# Fitting a nanobody to Clos_1471

The starting design was a nanobody (VHH) modelled against the UPF0102 protein Clos_1471 from Alkaliphilus oremlandii. All structures and binding effects described here were computed, not measured, and may be mistaken.

Target sequence: MNKKIGAIGEQLAVHYLKNKGYRILDCNYRTRLGEIDIIAILNDTIVFVEVKTRSSGAFGTPSEAVNYKKQMTIRRVSQQYLLSNRIGEDDWNLRFDVIEVQLIEKKYKINHMENAF

Starting nanobody: QVKLEESGGGLVQAGGSLRLSCAASERDDNIYLRAWFRQAPGAEREFVAVILLPKGTTYYADSVKGRFTISRDNAKVTVYLQMNNLKREDTAVYFCAVSSSIVITTPPEDYLYWGQGTQVTVSS

The two are predicted to dock like this:
Amino acid sequence: MNKKIGAIGEQLAVHYLKNKGYRILDCNYRTRLGEIDIIAILNDTIVFVEVKTRSSGAFGTPSEAVNYKKQMTIRRVSQQYLLSNRIGEDDWNLRFDVIEVQLIEKKYKINHMENAF
Amino acid sequence: QVKLEESGGGLVQAGGSLRLSCAASERDDNIYLRAWFRQAPGAEREFVAVILLPKGTTYYADSVKGRFTISRDNAKVTVYLQMNNLKREDTAVYFCAVSSSIVITTPPEDYLYWGQGTQVTVSS
Repeated sequence: MNKKIGAIGEQLAVHYLKNKGYRILDCNYRTRLGEIDIIAILNDTIVFVEVKTRSSGAFGTPSEAVNYKKQMTIRRVSQQYLLSNRIGEDDWNLRFDVIEVQLIEKKYKINHMENAF
Repeated sequence: QVKLEESGGGLVQAGGSLRLSCAASERDDNIYLRAWFRQAPGAEREFVAVILLPKGTTYYADSVKGRFTISRDNAKVTVYLQMNNLKREDTAVYFCAVSSSIVITTPPEDYLYWGQGTQVTVSS
């Protein structure tokens, strides 16, 4: 159940990013250290995105921040991504975003937090 | 679909200079690598130079470093290759190519669009 909701949220986030002009470089990039949900690029910036999906069971629940341990994991996995793909950090700006997807009945809302950590 | 057209090739004496141009039919903001390759008779196509957008970082094959300069005109979606101090071993058909990859070492088979090539012949 939660995996299906998470997968829907990630697909909606991908769609949102494409509509904003981002190109998707990878989805669900995994290493032994962890996972990055979406890796995208816009202009001179490579963006590593954590997607948080909520289905409304309680209206008004505040958004949760990405905890420090998860932030560290994403940063470490992002370095693995860059190294394994021979991407020079000096050629690109790097950004870490959070996209919240709130599922509300047959609708959804996107909150895109740039530079979230 | 981007179409590429090279120009500026020709016959030149050793030590001379040529400037190649590669015009793209349209702007594509997802194209990050713009490169020149060359192929001498009987040889495999080899990398010459690449410019990585958007910051414009450039990389060169060792055999041309210091003699060739890749540059761009973003307003006209044109890439240039200034070739100075030309040598007989620079004789080849020069191809421009583009890729949506962001990896400098992207192999030729992963370049999306290729021009028809322009002949450069360096005489002694």

Residues are numbered sequentially along each chain, not by an antibody scheme. All three binding loops met at target W92. From CDR1, Y32 also rested against target R23 and I41. In CDR2, L52, K55 and T57 gathered around target D91, while P54 lay against target N43 and D44. In CDR3, I102 reached target L25 and I87, and the backbone of S100 hydrogen-bonded to target R23.

## CDR2 and the target's acidic residues

The first mutant combined L52K and L53F, and was predicted to destabilize the complex greatly. Binder L52 had rested on target D91 and W92, whereas L53 only grazed W92. The mutant could not be placed reliably, so there were no new contacts to interpret. The starting sequence remained the working design.

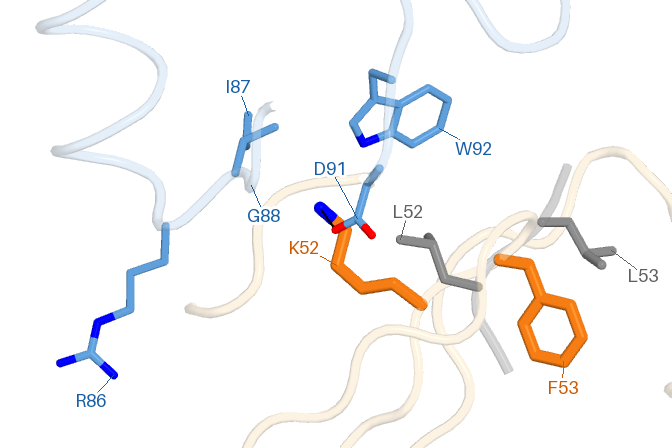
L52K and L53F near target I87, D91 and W92, with old side chains in gray, new ones in orange and target residues in blue. Throughout, dashed lines are the polar contacts of just the one model drawn; only those that persist from model to model count as bonds in the text.

K55R was predicted to be neutral. The arginine kept the lysine's contacts with target D91 and W92, adding a salt bridge to D44 and hydrogen bonds to N93 and the D90 backbone. Binder P54, however, lost contact with target W92. The extra polar contacts brought no net gain, and lysine was retained.

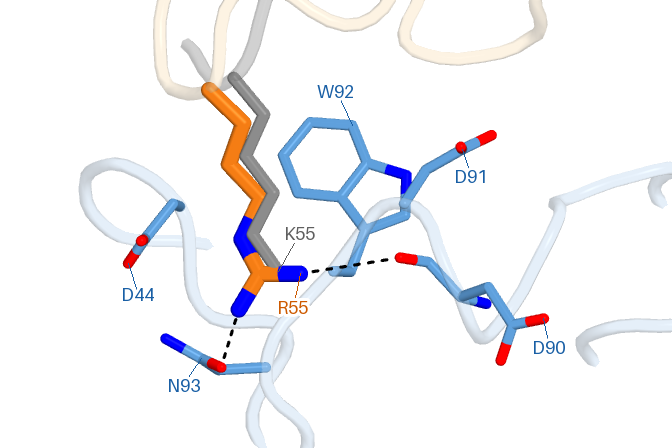
K55R with target D44, D90, D91, W92 and N93.

With L53Q, P54V and V103L, the modelled interaction got weaker. Of the three original residues, only P54 had sat firmly on the target, against N43, D44 and W92. Losing a rigid proline may have loosened the loop, but the mutant's placement was uncertain and the substitutions could not be separated.

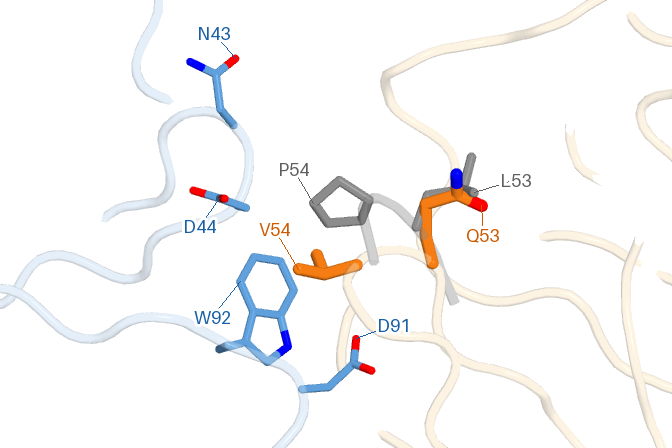
P54V and L53Q beside target N43, D44, D91 and W92.

## Around target W92 and out to the rim

Together, N30P, L52G and I102Q were predicted to be highly deleterious. Binder N30 had only brushed target R23, but L52 and I102 both lay against target W92. Glycine removes a side chain and glutamine adds polarity, so lost hydrophobic packing was a plausible cause, though no dependable structure emerged to show it.

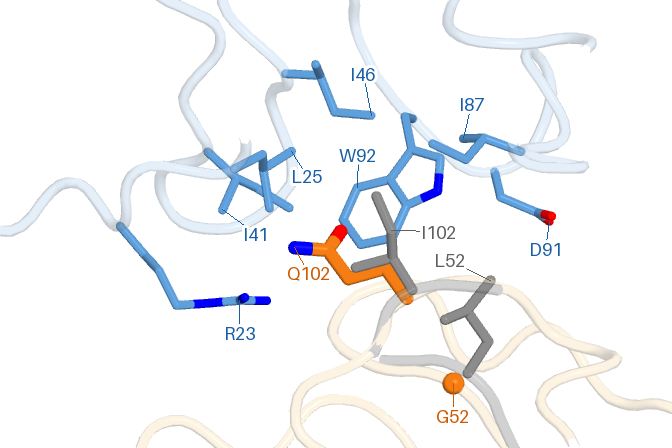
I102Q and L52G, overlaid on the earlier design's pose, with target L25, I87, D91 and W92.

L53F alone was predicted to be tolerated, without benefit, and was not kept. Phenylalanine skimmed target W92 just as leucine had. This suggested that the first mutant had suffered from L52K, either by itself or in combination.

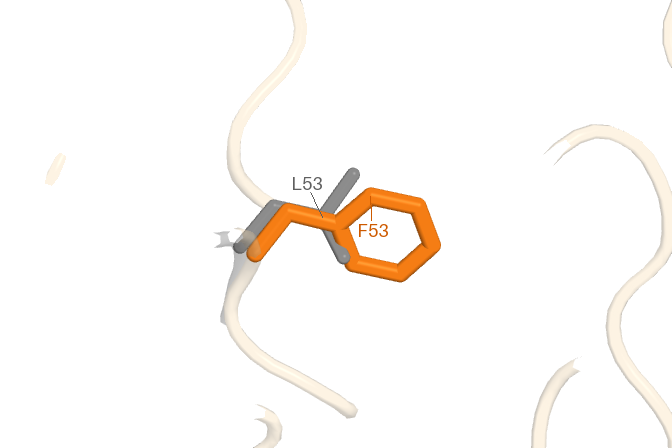
L53F, with no target residue close enough to be drawn.

N30Y left the modelled interaction about as strong as before. Where asparagine had made only glancing contact, the tyrosine lay against target R23, hydrogen-bonded to it through its own backbone, and formed another hydrogen bond to the target G21 backbone. These contacts did not explain the lack of gain, and N30 stayed.

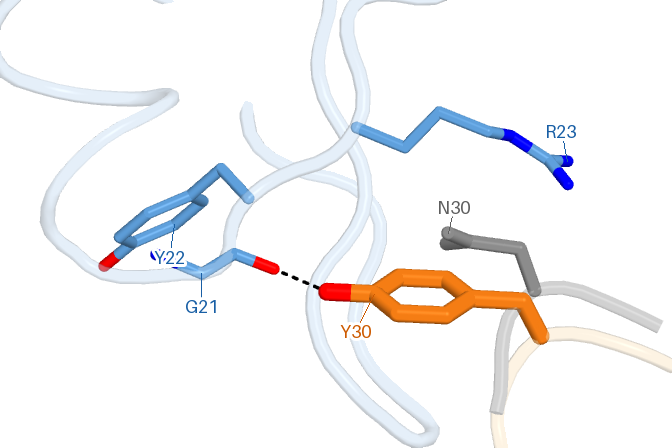
N30Y beside target G21, Y22 and R23.

For L53F, P54K and I102A, the predicted effect was strongly negative, and the binding geometry was unresolved. Since L53F alone had been neutral, suspicion fell on the other two. Alanine probably could not span target L25, I87 and W92 as isoleucine had, and lysine lacks proline's constraint on the backbone.

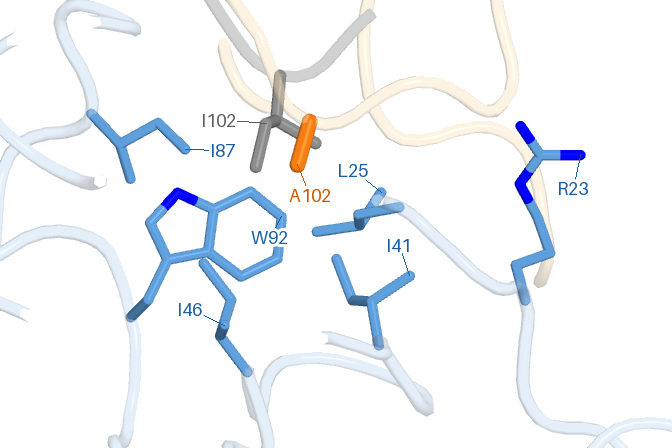
I102A among target L25, I41, I87 and W92.

## The edge at target D90 and D91

Y59H was predicted to be beneficial, and this mutant became the working design. The tyrosine had grazed target D91, while the histidine made no lasting target contact. Elsewhere, binder I102 gained a backbone hydrogen bond to target W92, and binder K55 lost its contact with D91. The benefit therefore seemed indirect, perhaps arising from a small shift in how the loops sat.

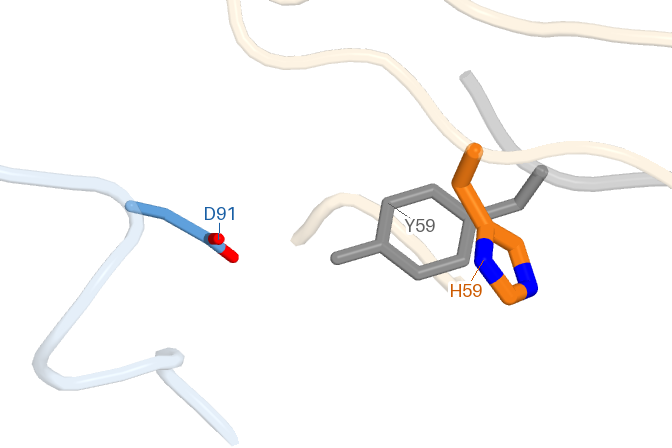
Y59H near target D91.

Combining Y32G, K55E and T57I was predicted to be severely damaging. In the working design, K55 lay against target D44 and W92 and hydrogen-bonded to N93 and the D90 backbone, an acidic setting likely to repel glutamate. Glycine also removed the ring that had covered target R23, I41 and W92, whereas binder T57 had been making only marginal contact. With no reliable placement, blame could not be assigned.

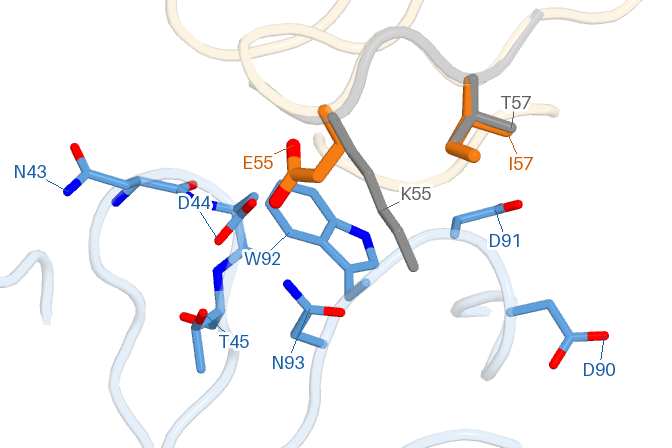
K55E and T57I, superimposed on the earlier design's pose, with target D44, D90, D91 and N93.

The modelled interaction also got much weaker with K55E, I104L and T105R. Binder I104 and T105 had only skimmed target D91 and R86, respectively. The charge reversal at position 55 was thus the likeliest cause, although it was never tried alone and this mutant's orientation was again uncertain.

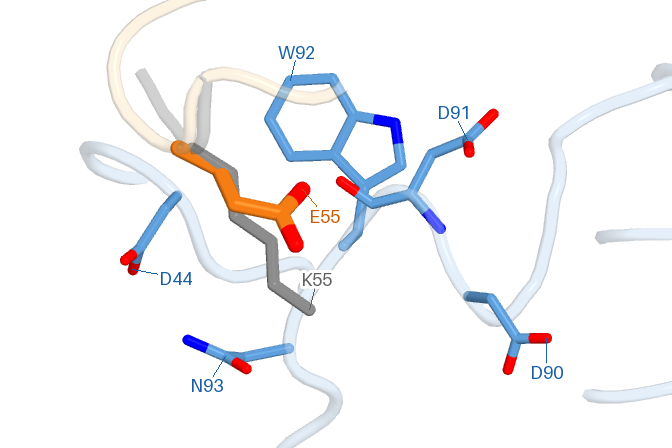
K55E, laid onto the earlier design's pose, with target D44, D90, D91, W92 and N93.

The pair T57I and P108R was predicted to stabilize the complex, and both were carried forward. Isoleucine settled against target D91, which threonine had by then only brushed, while position 108 had no steady target contact before or after. Binder P54 lost its contact with target W92, and binder K55 its hydrogen bond to the D90 backbone. Closer packing or added positive charge might have helped, but neither substitution was isolated.

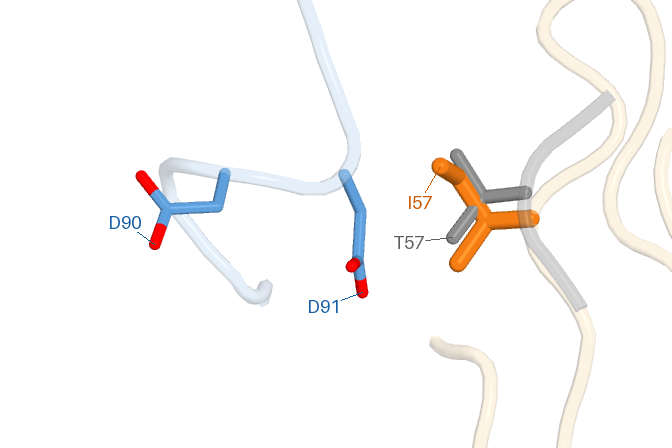
T57I beside target D90 and D91.

## CDR3 and the patch at target I87

A mutant carrying P54H, K55W and I102Y had a large negative predicted effect. All three put bulky rings at established contacts, including the place where I102 fitted among target L25, I41, I87 and W92. Crowding and loss of the lysine's charge were reasonable guesses, but no trustworthy arrangement was obtained.

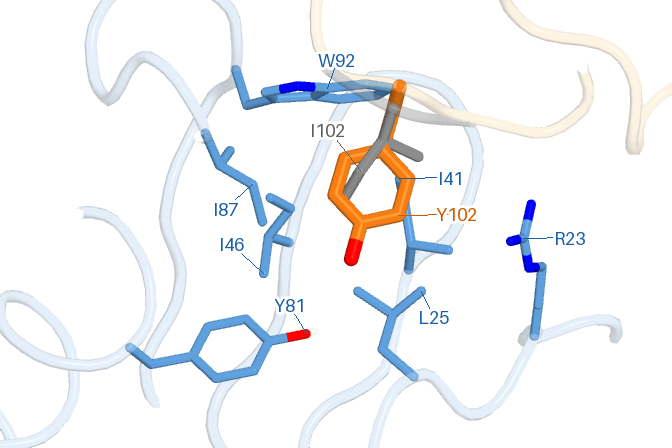
I102Y, overlaid on the earlier design's pose, with target L25, I41, I87 and W92.

V103N with I104Y was predicted to be deleterious. Valine had contacted target R86 and I87, whereas asparagine kept only R86. Position 104 remained at the fringe of target D91. Binder H59 gained a hydrogen bond to D91, but binder K55 came away from target W92, so lost nonpolar contact may have outweighed the new bond.

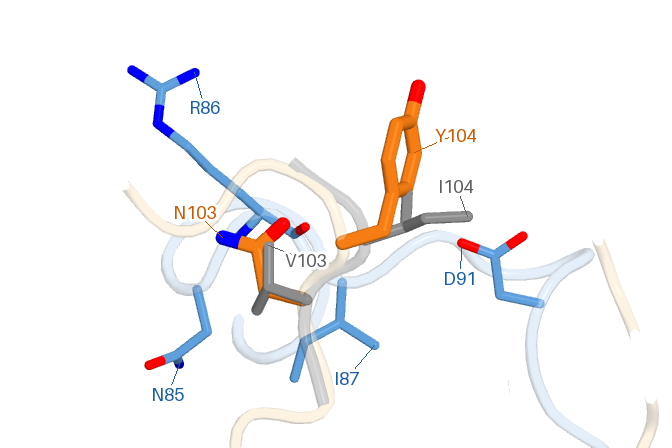
V103N and I104Y with target N85, R86, I87 and D91.

L53S, I57V and V103L made the modelled interaction much weaker. Positions 53 and 57 kept their contacts, and L103 held target I87 but lost R86. Binder I102 lost its backbone hydrogen bond to target W92, while binder P54 and K55 left target N43 and D44. New contacts elsewhere, including hydrogen bonds to the target N43 and D90 backbones, apparently did not make up for this rearrangement.

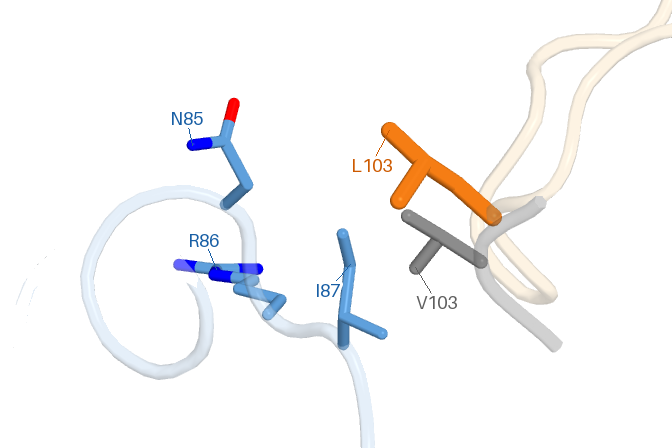
V103L beside target N85, R86 and I87.

## CDR1 and the surface around target I41 and N43

Y32Q, L52S and I57S were predicted to destabilize the complex severely. The original side chains had together covered target R23, I41, D91 and W92. Smaller, polar replacements probably gave up much of that packing, although the mutant could not be positioned well enough to tell.

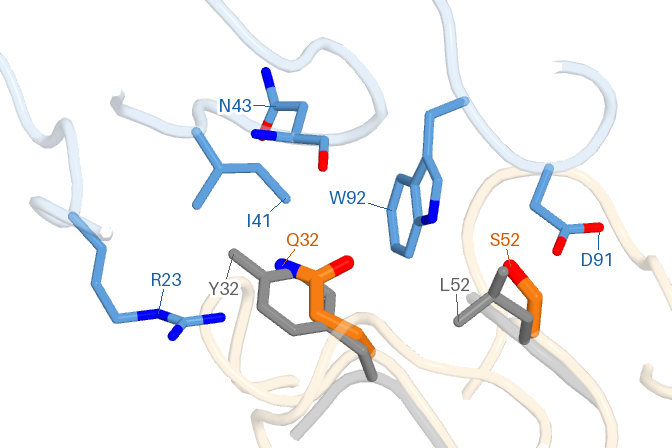
Y32Q and L52S with target R23, I41, N43, D91 and W92.

Y32K on its own was predicted to be very damaging. Tyrosine had lain against target R23, I41 and W92, but lysine only grazed R23, I41 and N43. Binder K55 also lost contact with target W92. In this mutant, the lysine seemed to offer little in exchange for the ring.

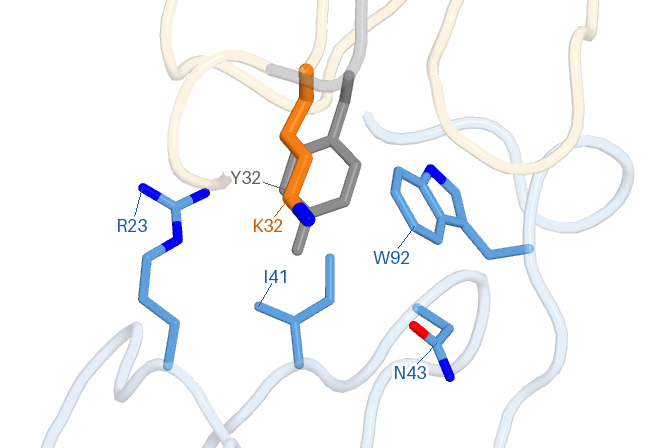
Y32K near target R23, I41, N43 and W92.

Pairing Y32K with I57T was predicted to be neutral relative to the working design, which stayed unchanged. This time K32 rested on target W92 and hydrogen-bonded to the N43 backbone. The restored T57 kept contact with target D91, and binder P54 regained W92. A change in CDR2 had thus offset the cost of one in CDR1, perhaps by letting the nanobody sit differently.

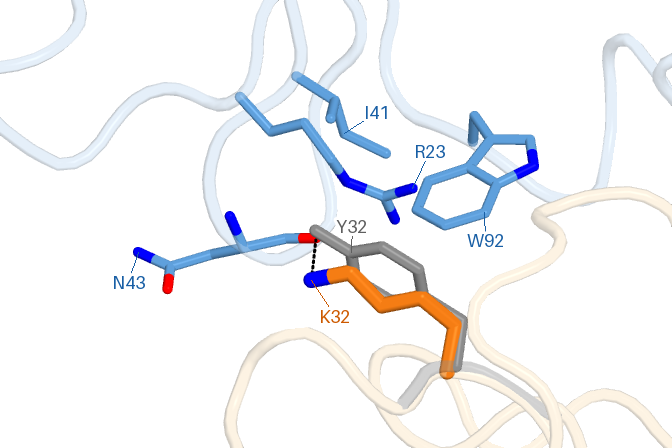
Y32K in the double mutant, with target R23, I41, N43 and W92.

Y32K, I57T and S101R together were predicted to be advantageous, and all were adopted. K32 again met target N43 and W92, while T57 now hydrogen-bonded to target D91, and binder D29 to the target N43 backbone. CDR2 also traded some contacts, with L52 leaving target W92. Comparison with the previous mutant credited the gain to S101R in this background. Like the serine before it, R101 made no persistent target contact, which suggested an effect on loop shape or longer-range electrostatics.

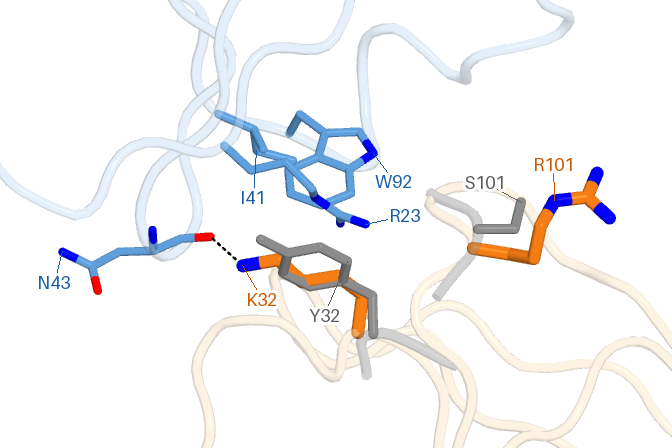
Y32K and S101R with target R23, I41, N43 and W92.

## The interface as a whole

That mutant was the best design overall, differing from the start by Y32K, Y59H, S101R and P108R. Its modelled interaction was much stronger than the starting design's, and its confidently predicted interface included a salt bridge from framework K76 to target D44.

Final nanobody: QVKLEESGGGLVQAGGSLRLSCAASERDDNIKLRAWFRQAPGAEREFVAVILLPKGTTHYADSVKGRFTISRDNAKVTVYLQMNNLKREDTAVYFCAVSSRIVITTPREDYLYWGQGTQVTVSS

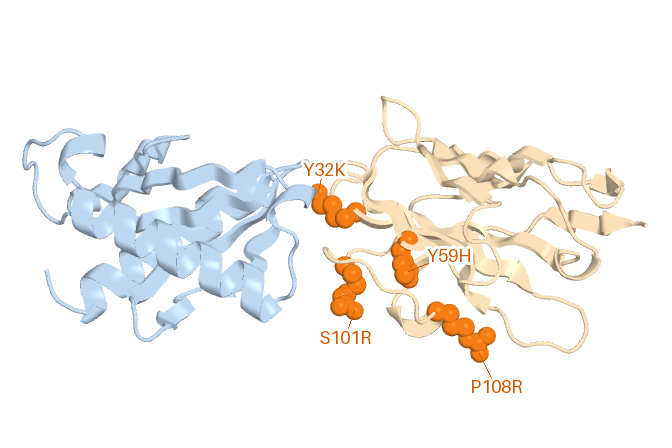
The final complex, with the target in pale blue, the binder in pale orange and side chains that differ from the start as orange spheres.

The predictions favored a binder that surrounded target W92, with aliphatic I102 and V103 covering the neighboring patch at target I87, and backbone hydrogen bonds from binder S100 and I102. In CDR2, they favored keeping hydrophobic L52, rigid P54 and a positive side chain at 55 among the target's aspartates. Binder positions 32 and 57 were best chosen together: tyrosine at 32 suited threonine or isoleucine at 57, whereas lysine suited only threonine. Histidine at 59 and arginines at 101 and 108 accompanied predicted gains without steady target contacts.

The predictions argued against glutamate at binder position 55, small or polar replacements at 52, and small, polar or bulky ones at 102, although these warnings all came from mutants with several substitutions.